# Fitting a minibinder to a Bacteroidales acetyltransferase domain

A surface of leucines and aromatic rings mixed with arginines and asparagines poses a double problem: a binder has to cover the oily side chains without stranding polar groups away from water. Here that surface was a helical stretch and nearby loops on a maltose/galactoside acetyltransferase domain-containing protein from Bacteroidales.

The target sequence: MRNIYLLLYYGFARYLPSSYAPVVGKPSNAIRIFLVKRIFKSCGKISTIDRLAYFGNGKDLEIGDYSGIGERCVVPKNTIIGKYVMMASDVHIVQNNHNYHDTSVPMCFQGSSSKVPQTIIEDDCWIGTRVIMTPGRHIKKGSIIAAGTVLTKDFEEYSIVGGNPAHLIKKRNKL

The starting minibinder, 64 residues long: GELEFVVMPTRHIIRKRDDGTYLVTQEPPDGEPVEVDVTEEMLELFLKLLPPEFFEEWVRRLRQ

This is the structural model for those sequences.
């Protein structure tokens, strides 16, 4: 059952218009959501699965209420997305690192780790456009990751993070 | 055999298994390949949504 929905998603639905396109956006979004609810491990009330979103086979992917995956985002198949997550366009979560520890062999011949570390995005996070994440990030509740950030480590909850490499800009709860 | 075609822009590679099921490898241009195991019934449904030459070629080359 899941497998026919994968064929339909990658063969057709991901190429339908943007979820925000006039007239056709809402139906296009609804079709993608219908399919991913039959592909992902767990789904809440999804707001958006936008055009060209990629999630591999999505087998272990979970997404909570009022969350979305933006246009052209690359999300690993085992990503955990909580509730109220805003994921803007062009977010790229790197799945695997290439091996590099053996300096006696060119890196291009060392291959990659076969294990995909799990990325976790907790509730009420805002991930800006063109954010890049190294594998296995844990984005804690209430975080804002500024547009264009290269997120290379984890921060505490309610952090506003930016830059390349990423650094703490400020905390949301600070008076 | 094996049958290969592009449903723009995702490339599809269809291989029949010994048990009569099929492996479809979907190669989107912007991500890693996605391997999908399907029954003949599922594959037939999918191909009937495509231009008829793909269904006809599948019948001719792989369906026994």
């Amino acid at each position: 059952m899941r497998n026919i929905y994968l064929l339909l998603y990658y063969g057709f639905a991901r190429y339908l218009p943007s979820s925000y396109a006039p007239v056709v956006g809402k139906p296009s979004n609804a079709i993608r959501i219908f399919l991913v609810k039959r592909i992902f491990k767990s789904c809440g009330k999804i707001s958006t699965i936008d055009r060209l979103a990629y999630f591999g086979n999505g087998k272990d992917l979970e997404i909570g209420d009022y969350s979305g995956i933006g246009e052209r985002c690359v999300v690993p198949k085992n990503t955990i997305i909580g509730k109220y997550v805003m994921m803007a366009s062009d977010v790229h979560i790197v799945q695997n690192n290439h091996n590099y520890h053996d300096t006696s062999v060119p890196m291009c011949f060392q291959g990659s780790s076969s294990k995909v570390p799990q990325t976790i995005i907790e509730d009420d996070c805002w991930i800006g456009t063109r954010v890049i994440m190294t594998p296995g990030r844990h984005i804690k509740k209430g975080s804002i990751i500024a547009a264009g950030t290269v997120l290379t480590k984890d921060f505490e909850e309610y952090s506003i993070v930016g830059g390349n490499p990423a650094h703490l800009i400020k905390k949301r709860n600070k008076l | 055999g094996e049958l290969e075609f592009v449903v723009m822009p995702t490339r599809h590679i269809i291989r029949k298994r010994d048990d009569g099921t099929y492996l479809v490898t979907q190669e989107p241009p912007d991500g890693e390949p996605v391997e999908v195991d399907v029954t003949e019934e599922m594959l037939e449904l999918f191909l009937k949504l495509l231009p008829p030459e793909f269904f006809e070629e599948w019948v001719r080359r792989l369906r026994q």

All structures and changes in binding described here were predicted, and none was measured.

The binder began with its strands against the target's helical stretch, a loop reaching toward target R14 and Y54, and its first helix beside target L7 and F12. Mutations always refer to the binder, and each trial was built on the running best and compared with it.

## Trial 1: Q26R and D30E

Binder Q26 lay against target L7 and Y10 and hydrogen-bonded to the L7 backbone, while D30 formed a salt bridge with target R14. With arginine and glutamate in their places, predicted affinity was much lower, and the binder could not be placed reliably. Glutamate kept the charge, so suspicion fell on the long arginine in a close-fitting site, though neither mutation was tested alone.

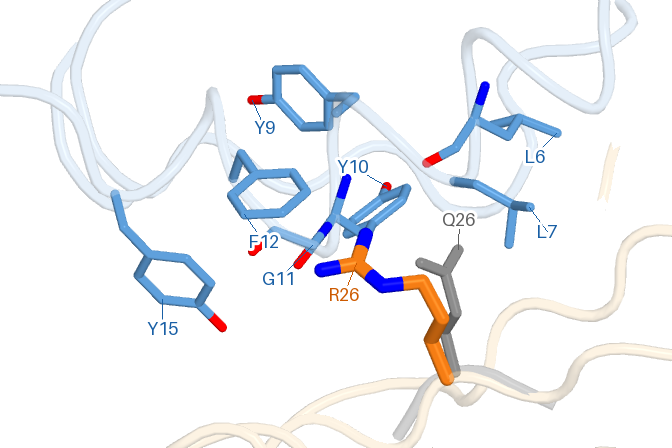
Q26R, laid onto the earlier pose, with the old side chain gray, the new one orange and target residues including L7, Y10 and G11 blue. Here and below, any dashes link polar atoms that lie close in one sampled model; the description keeps to bonds found in a majority of the models.

## Trial 2: P28Y and D30Y

Tyrosines replaced both P28, which rested on target Y54, and D30, the partner of target R14. Predicted affinity came out lower. No dependable binding mode emerged, perhaps because the loop needed proline's rigidity or had no room for the rings.

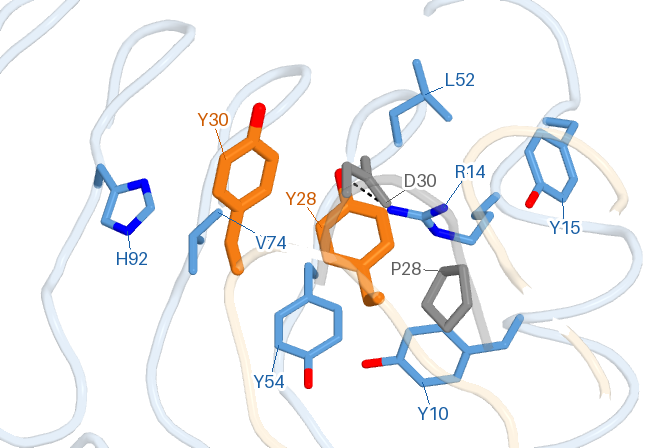
P28Y and D30Y near target Y10, R14, Y54 and V74.

## Trial 3: P28F and P29Y

Adjacent loop prolines became aromatic: P28, against target Y54, and P29, which only grazed target Y15. The pair gave lower predicted affinity and an uncertain placement. Losing both prolines may have loosened the loop.

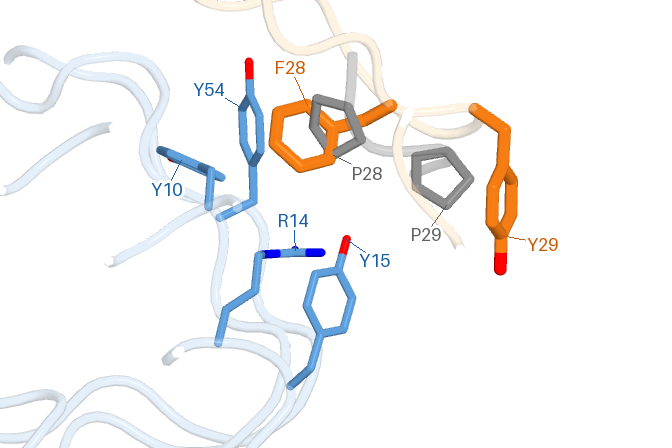
P28F and P29Y, laid onto the earlier pose, with target Y10, R14, Y15 and Y54.

## Trial 4: G1D and E53A

Neither G1, at the binder's amino terminus, nor E53, in its second helix, had a lasting contact with the target. Predicted affinity was essentially unchanged, and the starting design remained the running best. Binder V34 picked up target Y54, but the new residues stayed off the interface, which probably explained the indifference.

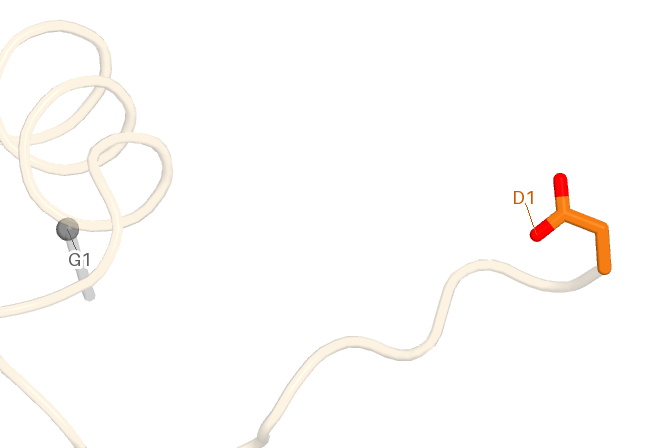
G1D, with the old binder laid onto the new pose and no target residue close enough to draw.

## Trial 5: T10R and G31D

Binder T10, on the second strand, hydrogen-bonded to target Y15 and the backbone of target Y10, while G31 in the loop brushed target Y54. Making both charged left predicted affinity much lower, with no convincing complex. Arginine probably could not reproduce threonine's short-range bonds, although the aspartate may have contributed.

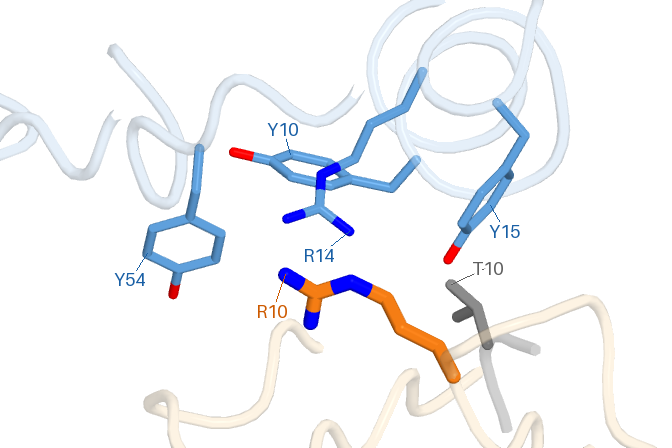
T10R among target Y10, R14, Y15 and Y54.

## Trial 6: P9A and D37F

Loop residue P9 leaned on target Y15, and D37, on the fourth strand, bonded through its backbone to target N3. Predicted affinity was much higher, and this variant became the running best.

A9 and F37 preserved those contacts. In addition, the backbone of binder M8 gained a hydrogen bond to target Y15, and P28 reached target Y10. Alanine may have let its loop settle more closely, but this trial could not divide the credit between the mutations.

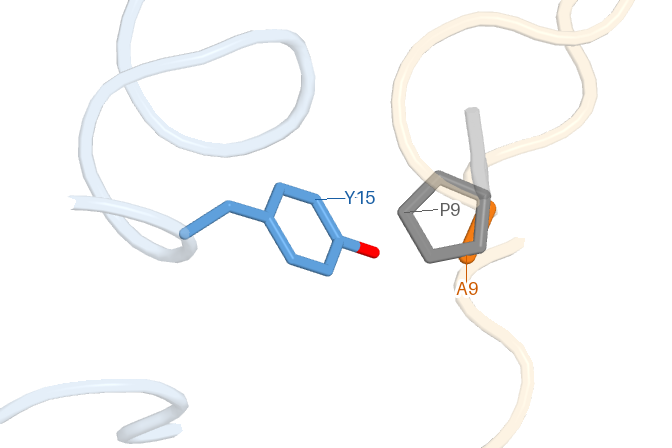
P9A beside target Y15.

## Trial 7: E2P and M42E

Binder E2 made no persistent contact, whereas M42, in the first helix, touched target M1. The result was higher predicted affinity, so both mutations were carried forward.

P2 remained off the interface, E42 lay against target I4, and V34 gained target Y54. The recent M8 hydrogen bond disappeared, as did the contacts of P28 with target Y10 and L49 with target F12. This mixed exchange offered no clear explanation.

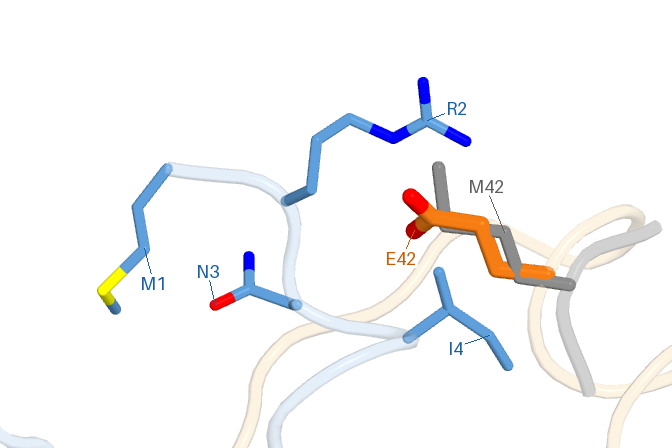
M42E near target M1, R2, N3 and I4.

## Trial 8: D30A and L49F

Alanine replaced D30, still paired with target R14, and phenylalanine replaced L49, a helix residue at the fringe of target L8 and F12. Predicted affinity was far lower.

A30 lost touch with the target, while F49 met target L8 and L45 met target M1. Elsewhere, M8 and A9 came off target Y15, and T10 lost its bond to the target Y10 backbone. The larger ring may have shifted the binder, though an effect of D30A could not be excluded.

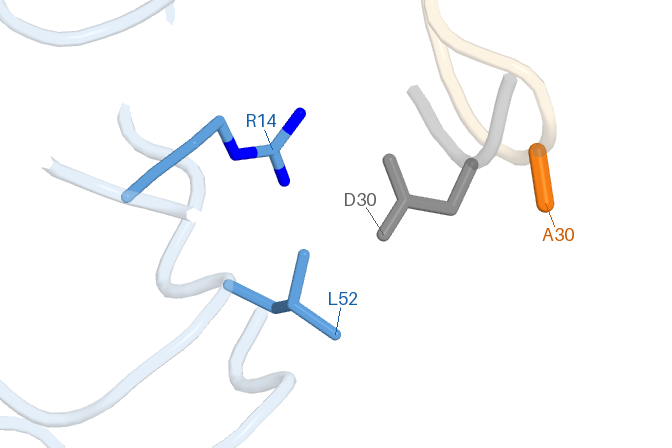
D30A with target R14 and L52.

## Trial 9: V7I

Binder V7, on the first strand, sat against target F12. Isoleucine left predicted affinity about the same and was not kept. It held that contact, and the T10 backbone gained a hydrogen bond to target Y15. There seemed to be room for an extra carbon, but little reward for it.

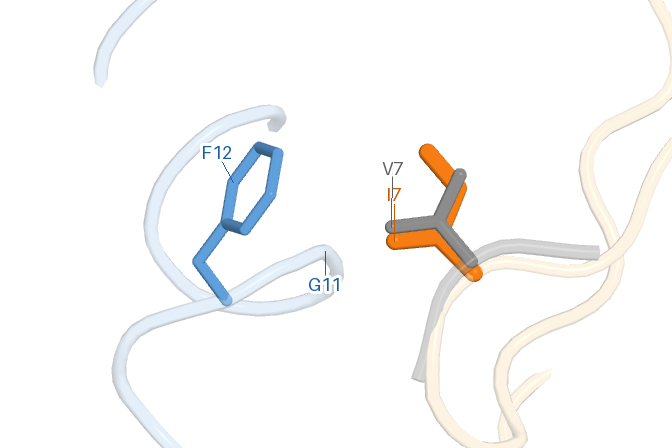
V7I next to target G11 and F12.

## Trial 10: V38H and F46V

In the running best, strand residue V38 touched target N3, and helix residue F46 covered target L7 and L8. Much lower predicted affinity followed their replacement, and the binder's position became uncertain. Shrinking the phenylalanine plausibly uncovered the leucines, and the larger, more polar histidine may also have fitted poorly.

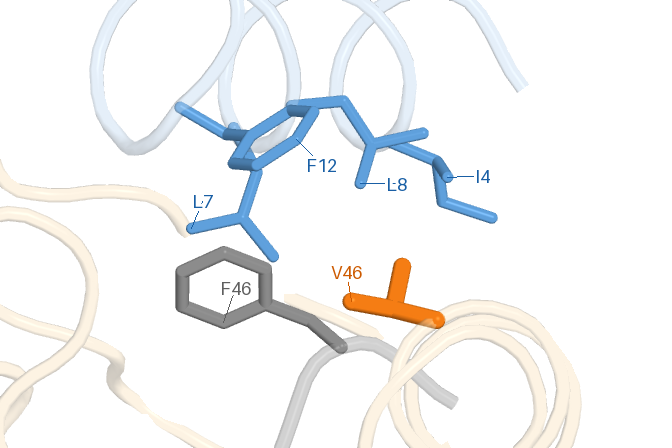
F46V with target I4, L7, L8 and F12.

## Trial 11: F37I and L45F

Binder F37 made its backbone bond to target N3, and L45, in the first helix, skimmed target I4. Predicted affinity was lower for this pair.

I37 instead formed a backbone-to-backbone bond with target M1 and touched target R2, while F45 reached target L8. M8 regained its bond to target Y15, but T10 lost its packing with target Y10, and V34 with target Y54. The new contacts apparently did not repay the ones displaced.

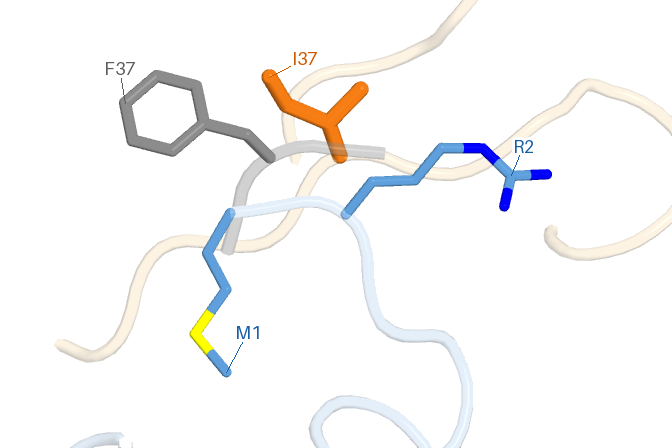
F37I beside target M1 and R2.

## Trial 12: V24D

Binder V24, on the third strand, made a hydrophobic contact with target L7. With aspartate there, predicted affinity was far lower and no reliable complex was obtained. The likely cost was taking a carboxylate out of water and setting it against a leucine, which offers no compensating bond.

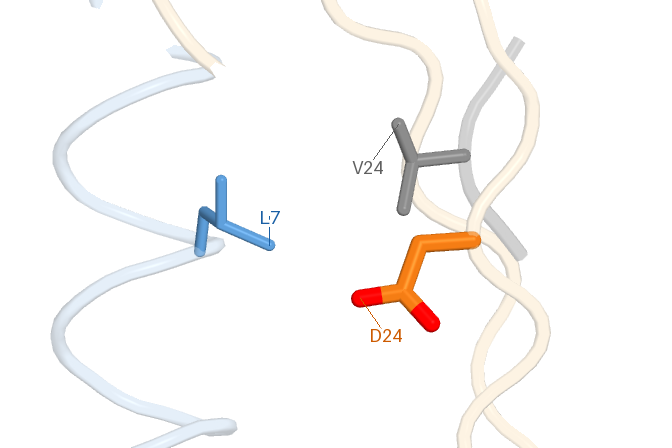
V24D facing target L7.

## Trial 13: V7F and Q26I

These mutations enlarged V7, beside target F12, and removed the amide of Q26, bonded to the target L7 backbone. Together they made predicted affinity much lower.

I26 still lay on target L7 and Y10 but could not make the hydrogen bond, and F7 merely grazed target G11. A9 left target Y15, and T10 lost both its bond and its packing with target Y10. Either the missing amide or the bulky ring could have unseated this region.

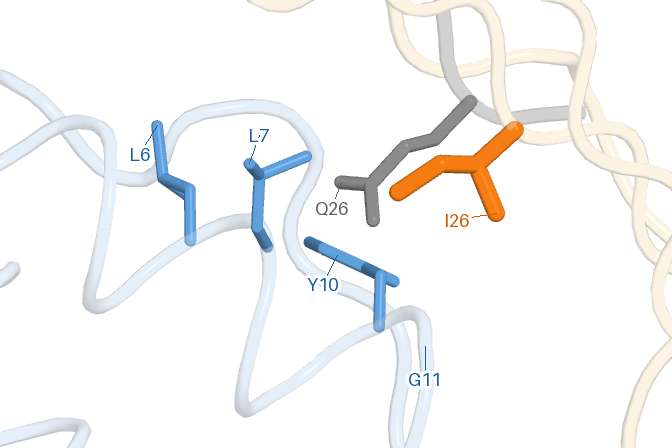
Q26I among target L6, L7, Y10 and G11.

## Trial 14: F37Q

Binder F37, whose backbone bonded to target N3, was now changed on its own. Predicted affinity was much lower with glutamine. The backbone bond survived, so the side chain mattered in a way the contacts did not explain. Phenylalanine may have supported the local shape of the strand.

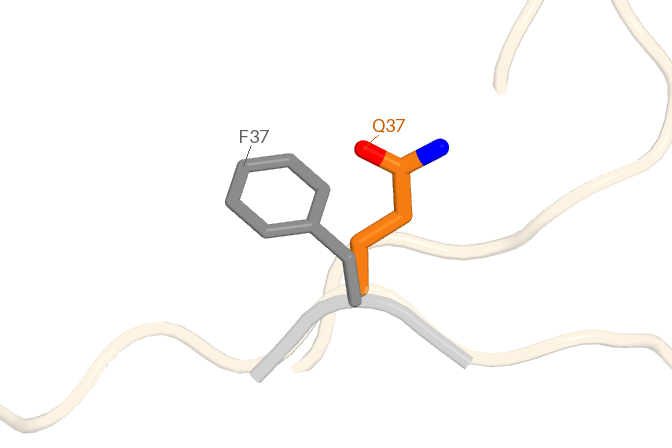
F37Q, with no target residue near enough to draw.

## Trial 15: P28E and V34L

Binder P28 rested on target Y54, and V34, on the fourth strand, nestled among target Y10, Y54, G56 and N57. The variant had much lower predicted affinity and no well-defined placement. Leucine may have overfilled the valine's niche, while glutamate removed the proline's constraint on the loop.

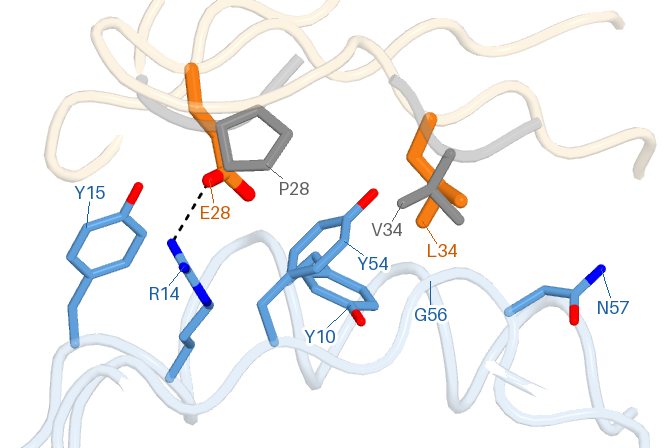
V34L and P28E with target Y10, Y54, G56 and N57.

## Trial 16: V24L

Here V24, against target L7, became a larger residue that was still hydrophobic. Predicted affinity proved far lower, and the binding mode was unresolved. Taken with V24D, this suggested that the position needed valine's compact, beta-branched shape, which suits a strand, as well as its oiliness.

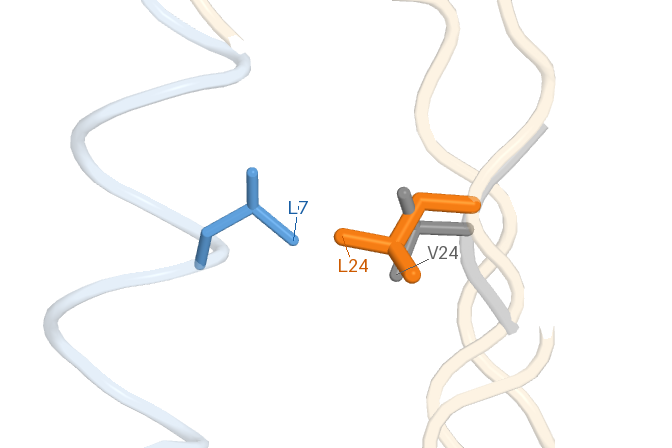
V24L facing target L7.

## Trial 17: G31R

Loop residue G31 had only a glancing contact with target Y54. With arginine, predicted affinity was higher, and the variant became the running best.

R31 lay against target Y54 and V74, and P28 regained target Y10. The new positive charge sat near target R14, and the D30 salt bridge to that residue was lost. Packing by the long side chain apparently outweighed both electrostatic costs.

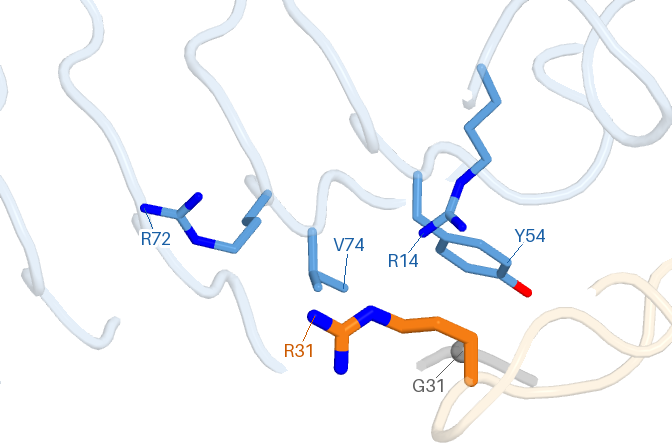
G31R among target R14, Y54, R72 and V74.

## Trial 18: M8W

Binder M8 reached from its loop across target F12 and Y15. Tryptophan gave lower predicted affinity. It touched the same residues, leaving the cause unclear, though flexible methionine may have followed their surfaces better than a rigid indole.

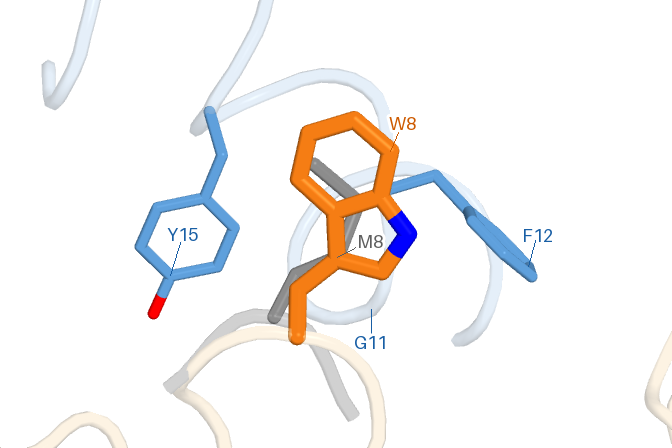
M8W with target G11, F12 and Y15.

## Trial 19: P28D and L50S

Polar residues replaced P28, now against target Y10 and Y54, and L50, which covered target F12 from just beyond the first helix. Predicted affinity was much lower, and the binder could not be positioned with any certainty. Either mutation, or both, probably cost hydrophobic contact with those rings.

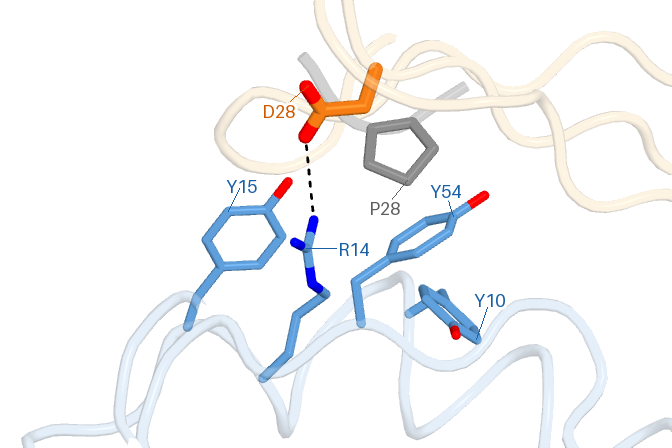
P28D near target Y10, R14, Y15 and Y54.

## The final design: E2P, P9A, G31R, D37F and M42E

The overall best was the design from trial 17, with a confidently modelled interface and much higher predicted affinity than the start.

Its sequence: GPLEFVVMATRHIIRKRDDGTYLVTQEPPDREPVEVFVTEEELELFLKLLPPEFFEEWVRRLRQ

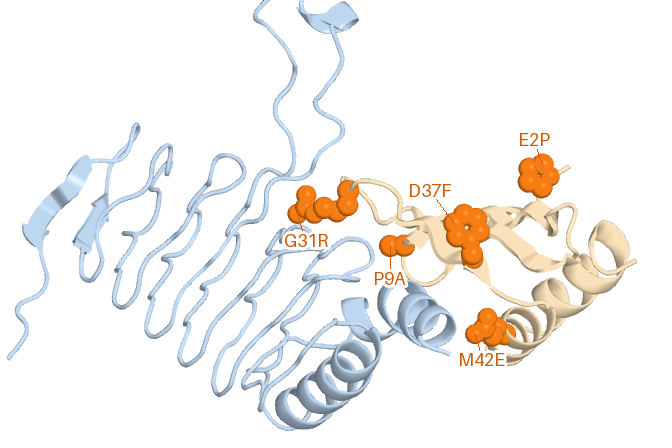
The whole final complex, with the target pale blue, the binder pale orange and the side chains that differ from the start as orange spheres.

## What this target wants from a binder

The predictions favored a closely fitted hydrophobic face. Binder V24, V36, V38 and F46 covered target L7, while binder V7, M8, F46 and L50 surrounded target F12. Within that face, the neutral polar side chains of T10 and Q26 bonded to the target's backbone. Around target Y10 and Y54, the favored arrangement was proline at binder position 28, valine at 34 and a long arginine at 31, even without the D30 salt bridge. Phenylalanine was favored at 37 for reasons the contacts did not reveal. A9, P2 and E42 arrived in paired mutations, so their individual worth remained unknown.

The predictions argued most directly against a negative charge or extra bulk at binder position 24, tryptophan at 8 and glutamine at 37. Every variant that replaced T10, Q26, P28, D30, V34, F46 or L50 also had lower predicted affinity, though always alongside another mutation. Overall, they favored preserving the snug core and its hydrogen bonds while adding contact at the rim.